Substitutions in a minibinder against a Micrococcaceae DUF3846 protein

The target is a DUF3846 domain-containing protein from the bacterial family Micrococcaceae, and the sequence used here may represent a single domain of it. The site considered is formed by two helical segments and nearby loops.

Target sequence: MIRKCIALVVPARLGEDVTARSLDVRYGTLQALYGPRDCIVRGDWQAYLRADNGGNLGPNLRAMQLLHETGLYLPEVAGNALFLGSTEHGWATDAPEHLIRLAERLFDMRLVAVELV

Starting minibinder, 77 residues: NEEAREARRLFADDPEVELLRVETVEVDGRPRTRFTFRLNVNGRVRVKTKILPARWPISASLRYAKELVRVWVERLR

This is the structural model for those sequences.
Amino acid sequence: MIRKCIALVVPARLGEDVTARSLDVRYGTLQALYGPRDCIVRGDWQAYLRADNGGNLGPNLRAMQLLHETGLYLPEVAGNALFLGSTEHGWATDAPEHLIRLAERLFDMRLVAVELV
Amino acid sequence: NEEAREARRLFADDPEVELLRVETVEVDGRPRTRFTFRLNVNGRVRVKTKILPARWPISASLRYAKELVRVWVERLR
Repeated sequence: MIRKCIALVVPARLGEDVTARSLDVRYGTLQALYGPRDCIVRGDWQAYLRADNGGNLGPNLRAMQLLHETGLYLPEVAGNALFLGSTEHGWATDAPEHLIRLAERLFDMRLVAVELV
Repeated sequence: NEEAREARRLFADDPEVELLRVETVEVDGRPRTRFTFRLNVNGRVRVKTKILPARWPISASLRYAKELVRVWVERLR
């Protein structure tokens, strides 16, 4: 079964918009894009912190800010970032509303989920 | 206000950008730095704010502010 979830997509380049998108989040697909060591789980959400090979896109200042606001002080985050919800068992689910609203506040924007992505 | 002085220096030669204020604010019990800019691009005047953690390295905060102002100015053109 295809599992589509609303993800908060935070590009490394500030000229590219933060979006909320419906994505196929089967774990094998996410692991292929980000690798197993680039995933962080925090309560009811999880983050995938490198969208490709990382490094080439430079630091992701918005992802660093978002993580910092949740209390997580990581070394410099590089590359594109993807935020999803997390179930009790660690499965990806829709990004929680509190994370979407935090991003809207931090980045001065409105996020409307795009179902056809 | 070392961040304020460095930020003013960073934007001093740009007539489209004026740093109005740098403030420490508390949100949810954590100190943060709020930057307020006035932009004037082709006669379009906008006031924009950005809140960053106060304990970020000054260089990271200034880099973020510089990149963000650049994006804002280009969107007003």

On the target, one helical segment supplies Leu61, Arg62, Met64, Gln65, His68 and Glu69, and the other supplies Arg105, Leu106 and Phe107. The loops add Leu14, Gly15, Asp17, Pro59, Gly71 and Tyr73. All structures and binding outcomes described here are computational estimates, and none has been measured. Each trial makes one substitution in the baseline, meaning the best design so far, and is judged against it. The first baseline is the starting design, which the model cannot place on the target with confidence.

Trial 1. P53N replaces a proline in the binder's third strand with asparagine. Because the baseline has no reliable pose, Pro53 has no assignable target contacts. The variant is a poorer predicted binder and is set aside. Its placement is also uncertain, so contacts cannot explain the result, although proline restricts the backbone and its removal may loosen the local structure.

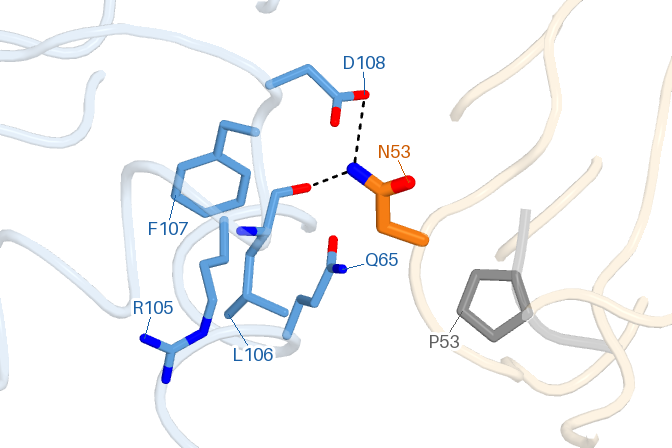
Close-up of P53N with the old binder laid onto the new pose, showing the old side chain in gray, the new one in orange and target Gln65, Arg105, Leu106, Phe107 and Asp108 in blue. In every panel, a dashed line is a polar contact in that particular model; the discussion ignores those that don't recur across predictions.

Trial 2. R75E reverses a charge near the end of the binder's second helix, where Arg75 has no defined partner in the baseline. The substitution is computed to be unfavorable and is not kept. The complex remains unresolved. One possible reading is that an acidic side chain here is a poor match for a site with acidic residues of its own.

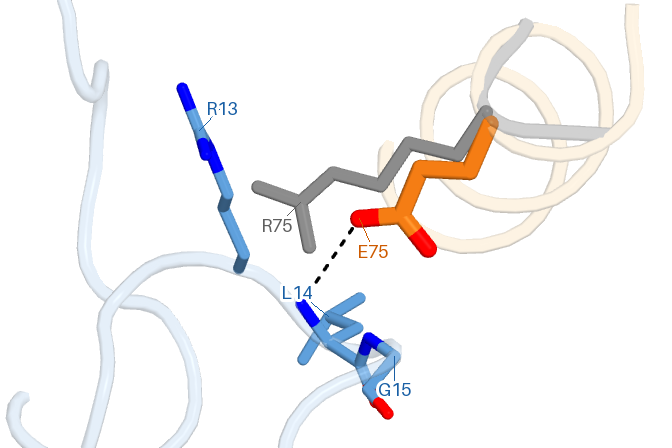
R75E with the old binder laid onto the new pose, beside target Arg13, Leu14 and Gly15.

Trial 3. R32F puts an aromatic, nonpolar side chain in the binder's second strand, in place of an arginine whose contacts are likewise undefined. The change is disfavored by the calculation, and the starting design remains the baseline. No dependable pose emerges to explain this, though the position may need a side chain that can form hydrogen bonds.

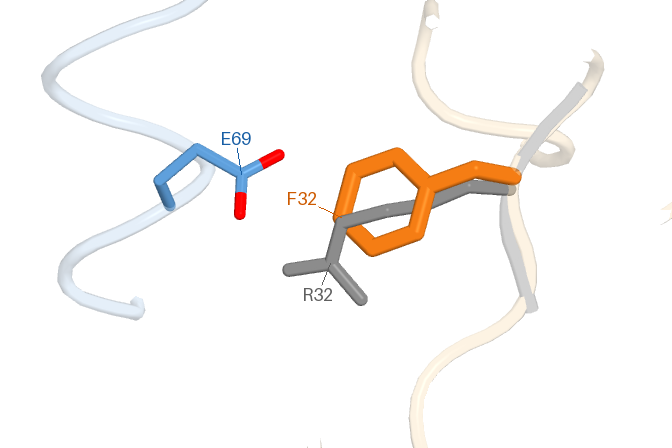
R32F shown with target Glu69.

Trial 4. R55E reverses a charge in the binder loop that follows the third strand. No target contact can be assigned to Arg55. The variant is more likely to bind, by the model, and becomes the baseline. The binder now adopts a well-defined pose, in which Glu55 forms a hydrogen bond with target His68. A carboxylate can accept a hydrogen bond from the imidazole ring, and this pairing may help settle the loop, although removal of the arginine could matter as much.

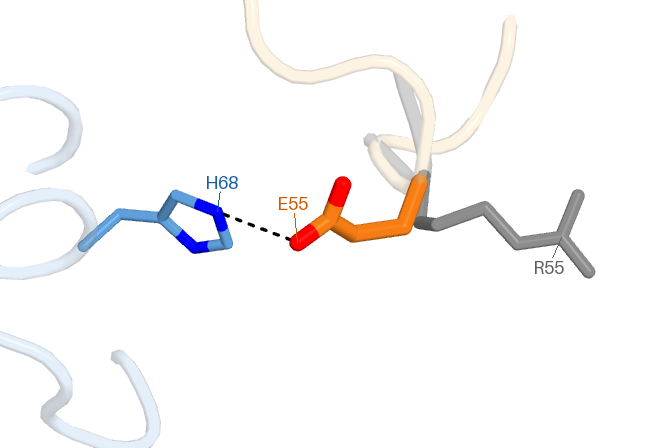
R55E shown with target His68.

Trial 5. Y64I exchanges a tyrosine in the binder's second helix for a smaller, branched hydrophobic residue. Tyr64 lies against target Leu14, Leu61 and Gln65 and is hydrogen-bonded to Gln65. The substitution is predicted to be severely damaging and is rejected. With Ile64, the model no longer finds a reliable pose. Isoleucine probably cannot span the gap between the target's loop and helix as the ring does, and it has no polar group to offer the glutamine.

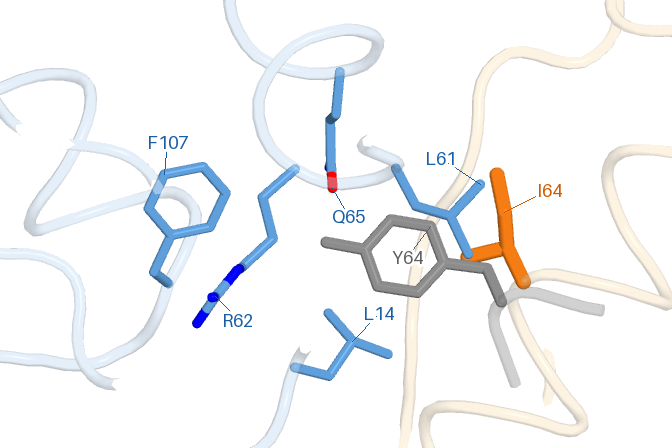
Y64I among target Leu14, Leu61, Arg62, Gln65 and Phe107.

Trial 6. E67V places valine one turn further along the same helix, where binder Glu67 only grazes target Leu14 and Leu61. The variant is a poorer predicted binder, so Glu67 stays. The pose again becomes uncertain, which the loss of such light contacts does not readily explain. Valine branches close to the backbone and is a weak helix former, so the cost may lie in the binder's own structure.

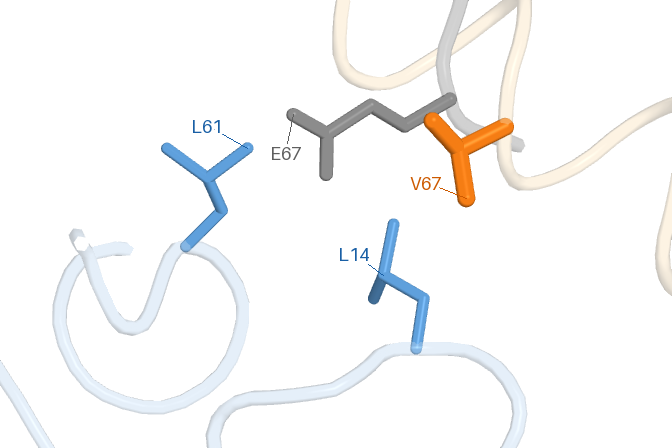
E67V beside target Leu14 and Leu61.

Trial 7. Y64N introduces a small polar amide in place of binder Tyr64, which rests on target Leu14, Leu61 and Gln65 and shares a hydrogen bond with the last of these. The change is strongly disfavored by the calculation and is discarded. Asn64 cannot be located reliably against the target. Although asparagine can form hydrogen bonds, it presumably lacks both the reach and the nonpolar surface to cover the two leucines.

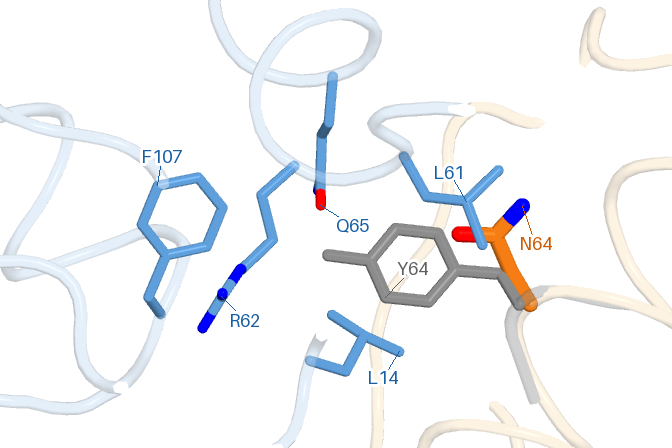
Y64N with the variant laid onto the earlier design's pose, among target Leu14, Leu61, Arg62, Gln65 and Phe107.

Trial 8. I51Y enlarges a side chain in the binder's third strand, where Ile51 makes a hydrogen bond to target Gln65 through its backbone. The substitution is predicted to be tolerated, with essentially no change, and the baseline keeps isoleucine. Tyr51 makes the same backbone bond, while binder Arg63 loses its contact with target Pro59. Side-chain identity probably matters little here because the main chain makes the interaction.

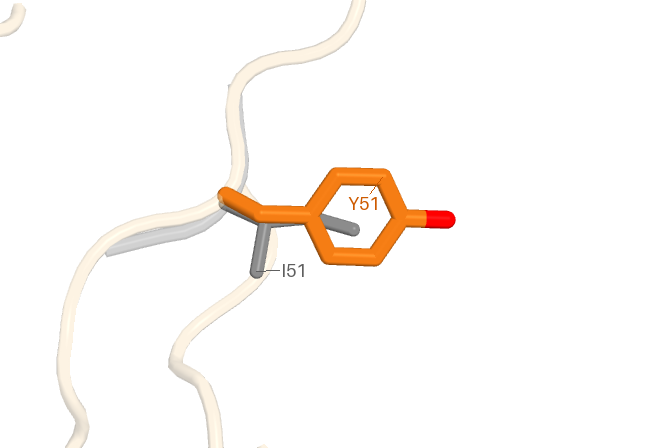
Close-up of I51Y, with no target residue near enough to be drawn.

Trial 9. W56F reduces the size of an aromatic residue in the binder loop, where Trp56 sits against target Met64 and Gln65. The variant is a better predicted binder and is carried forward. Phe56 keeps both contacts and also meets target His68. Elsewhere, binder Glu67 settles against target Leu14, and binder Glu55 loses its hydrogen bond to His68. The smaller ring may fit this face of the target helix more closely, and the Glu55 bond appears dispensable in this setting.

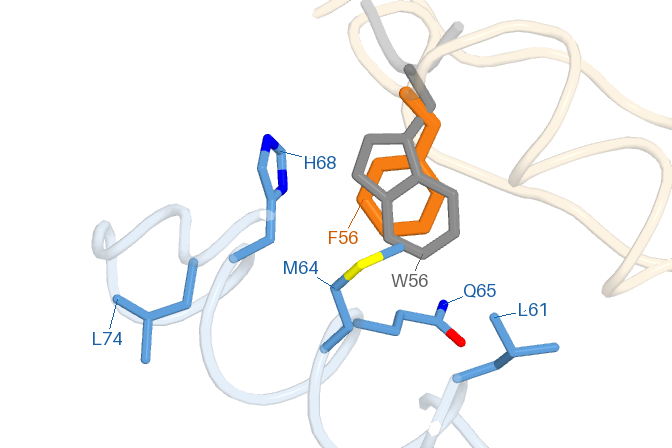
W56F with target Leu61, Met64, Gln65, His68 and Leu74.

Trial 10. Y64V puts a short hydrophobic side chain at binder position 64. In the current baseline, Tyr64 contacts target Leu14, Leu61, Arg62 and Gln65 and retains its hydrogen bond to Gln65. The variant is far less likely to bind, by the model, and is dropped. As with isoleucine and asparagine, the defined pose disappears. Together these variants suggest that neither a greasy nor a polar side chain of smaller size can stand in for tyrosine, though they do not separate the role of its ring from that of its hydroxyl.

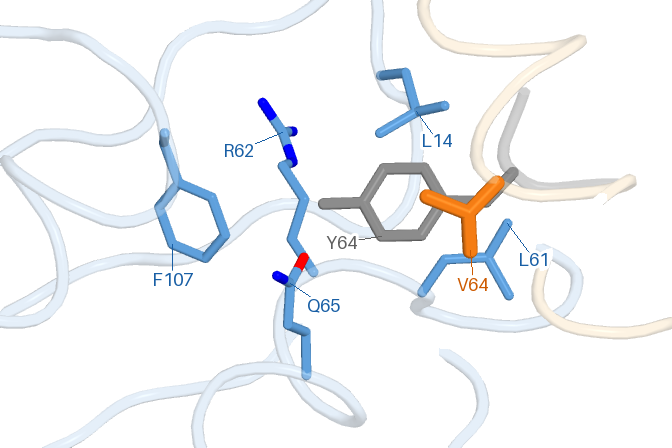
Y64V among target Leu14, Leu61, Arg62, Gln65 and Phe107.

Trial 11. R32H introduces histidine in the binder's second strand, where Arg32 now forms a salt bridge with target Glu69. The substitution is computed to be favorable and joins the baseline. His32 forms a hydrogen bond with Glu69, and a salt bridge appears between binder Asp28 and target Arg105. Histidine may satisfy the glutamate with a more compact, less flexible side chain. Phenylalanine could not donate such a bond, which fits trial 3, although that trial uses a different baseline.

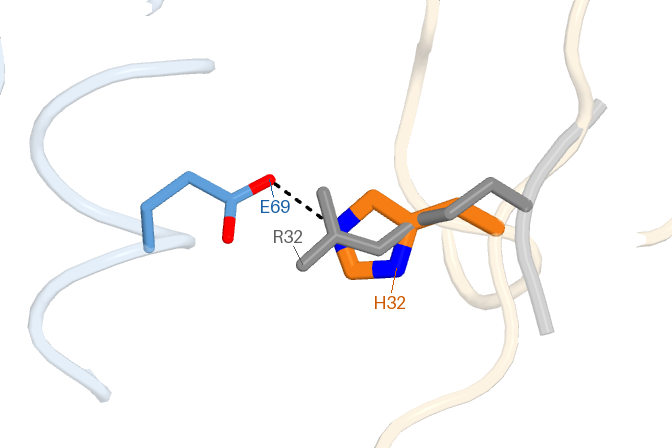
R32H shown with target Glu69.

Trial 12. E3L replaces a glutamate in the binder's first helix with leucine. Glu3 has no persistent contact with the target. The change is predicted to be advantageous and is retained. Leu3 has no persistent contact either, but binder Arg30 gains a hydrogen bond to the backbone of target His68. Any effect is therefore likely to be indirect, perhaps through a steadier helix or a small shift in the binder's fold.

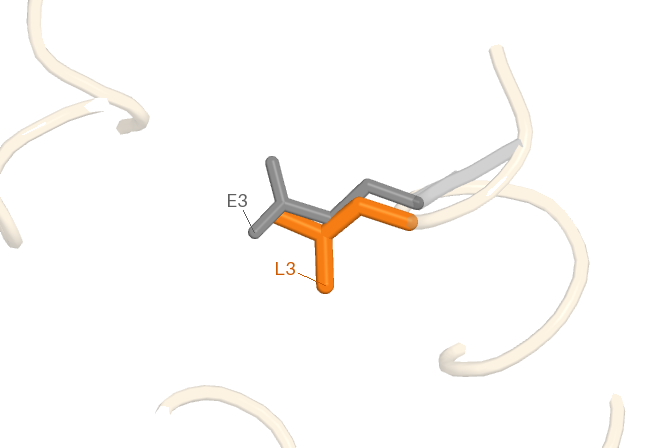
Close-up of E3L, with no target residue near enough to be drawn.

Trial 13. R63L removes a positive charge from the binder's second helix, where Arg63 lies across target Pro59 and Leu61. The substitution is computed to be roughly neutral, and the baseline is unchanged. Leu63 touches only Leu61. Binder Pro53 gains a contact with target Glu69 and binder Val71 with target Gly15, while the bond from binder Arg30 to the target His68 backbone is lost. These changes may offset one another, and the position seems to supply nonpolar contact more than charge.

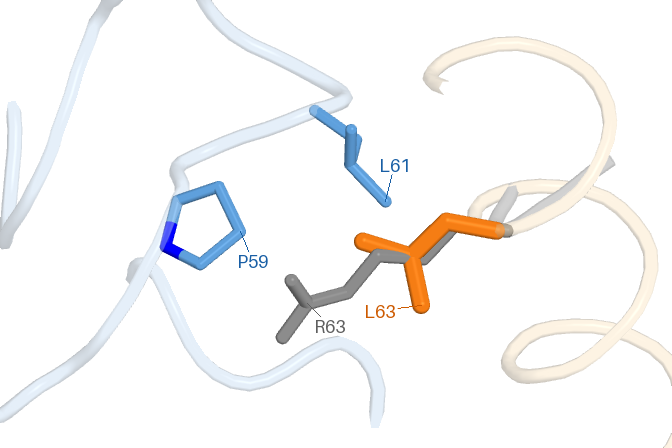
R63L beside target Pro59 and Leu61.

Trial 14. L68V shortens a hydrophobic side chain in the second helix, where binder Leu68 makes only marginal contact with target Leu14. The variant is a much poorer predicted binder and is not adopted. Val68 brushes Leu14 in the same way, and binder Glu67 gains contact with that residue, so the interface does not account for the decline. Leucine may instead support the helix or its packing within the binder in a way that valine cannot.

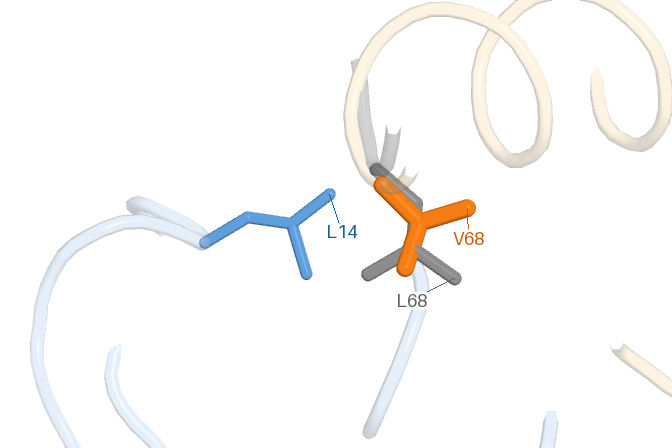
L68V shown with target Leu14.

Trial 15. L52A trims a side chain in the binder's third strand to a methyl group. Leu52 presses against target Gln65. The substitution is computed to be highly unfavorable, and leucine is kept. Ala52 scarcely reaches Gln65, although binder Pro53 now contacts that residue and binder Glu55 regains its hydrogen bond to target His68. The missing bulk probably leaves a gap beside the glutamine for which these adjustments do not compensate.

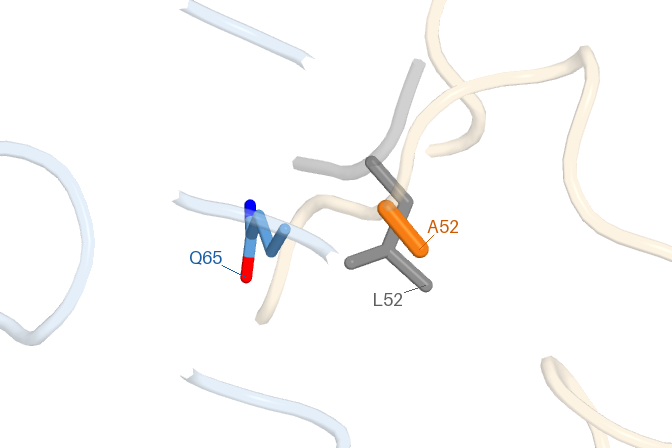
L52A shown with target Gln65.

Trial 16. R75V places a small nonpolar residue near the end of the binder's second helix. In this baseline, Arg75 forms a salt bridge with target Asp17 and a hydrogen bond to the backbone of target Gly15. The change is predicted to be very damaging and is rejected. Val75 makes no lasting target contact, and binder Arg30 loses its bond to the target His68 backbone. This target loop appears to call for a long, positively charged hydrogen-bond donor, which would also fit the result for glutamate in trial 2.

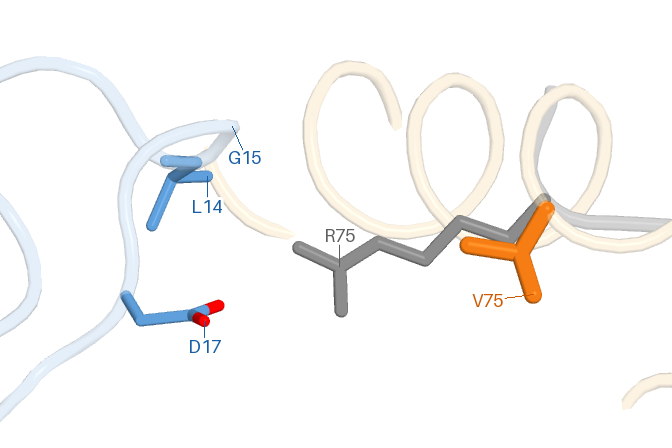
R75V beside target Leu14, Gly15 and Asp17.

The best design of the series carries E3L, R32H, R55E and W56F. It is a far better predicted binder than the starting design, and its interface is modelled with confidence.

Final sequence: NELAREARRLFADDPEVELLRVETVEVDGRPHTRFTFRLNVNGRVRVKTKILPAEFPISASLRYAKELVRVWVERLR

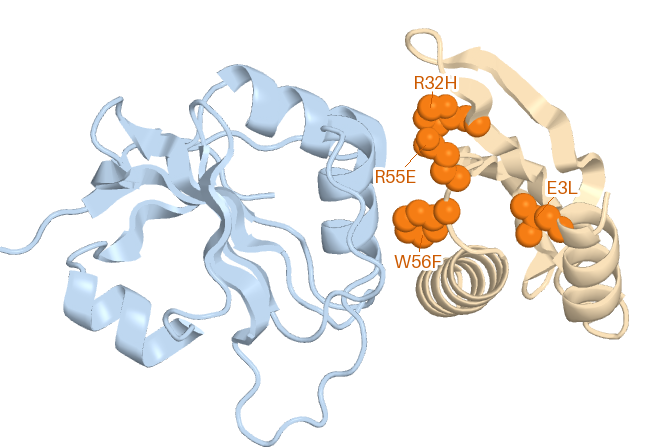
The whole final complex, with the target in pale blue, the binder in pale orange and the side chains that differ from the start as orange spheres.

The predictions favor a binder that surrounds target Gln65 and covers the neighboring hydrophobic surface. Binder position 64 is best served by tyrosine, which bridges target Leu14 and Leu61 while hydrogen-bonding to Gln65. The third strand approaches the same glutamine through Lys50, the backbone of residue 51 and the bulk of Leu52. In the following loop, phenylalanine is preferred to tryptophan at position 56, against target Met64, Gln65 and His68, with binder Pro53 and Pro57 adding contacts on either side.

Around this center, the calculation favors arginine at binder position 75 for target Gly15 and Asp17, and histidine at position 32, which joins binder Arg30 in engaging target Glu69. It also prefers glutamate at 55 and leucine at 3, although neither has a steady target contact in the final model. Binder positions 51 and 63 tolerate the replacements tried. By these predictions, the changes to avoid are smaller side chains at 52 and 64, loss of the positive charge at 75, and valine at 67 or 68, where even residues that hardly meet the target matter. Asparagine at 53 and phenylalanine at 32 are also disfavored, though both are tested only in a design whose pose is uncertain.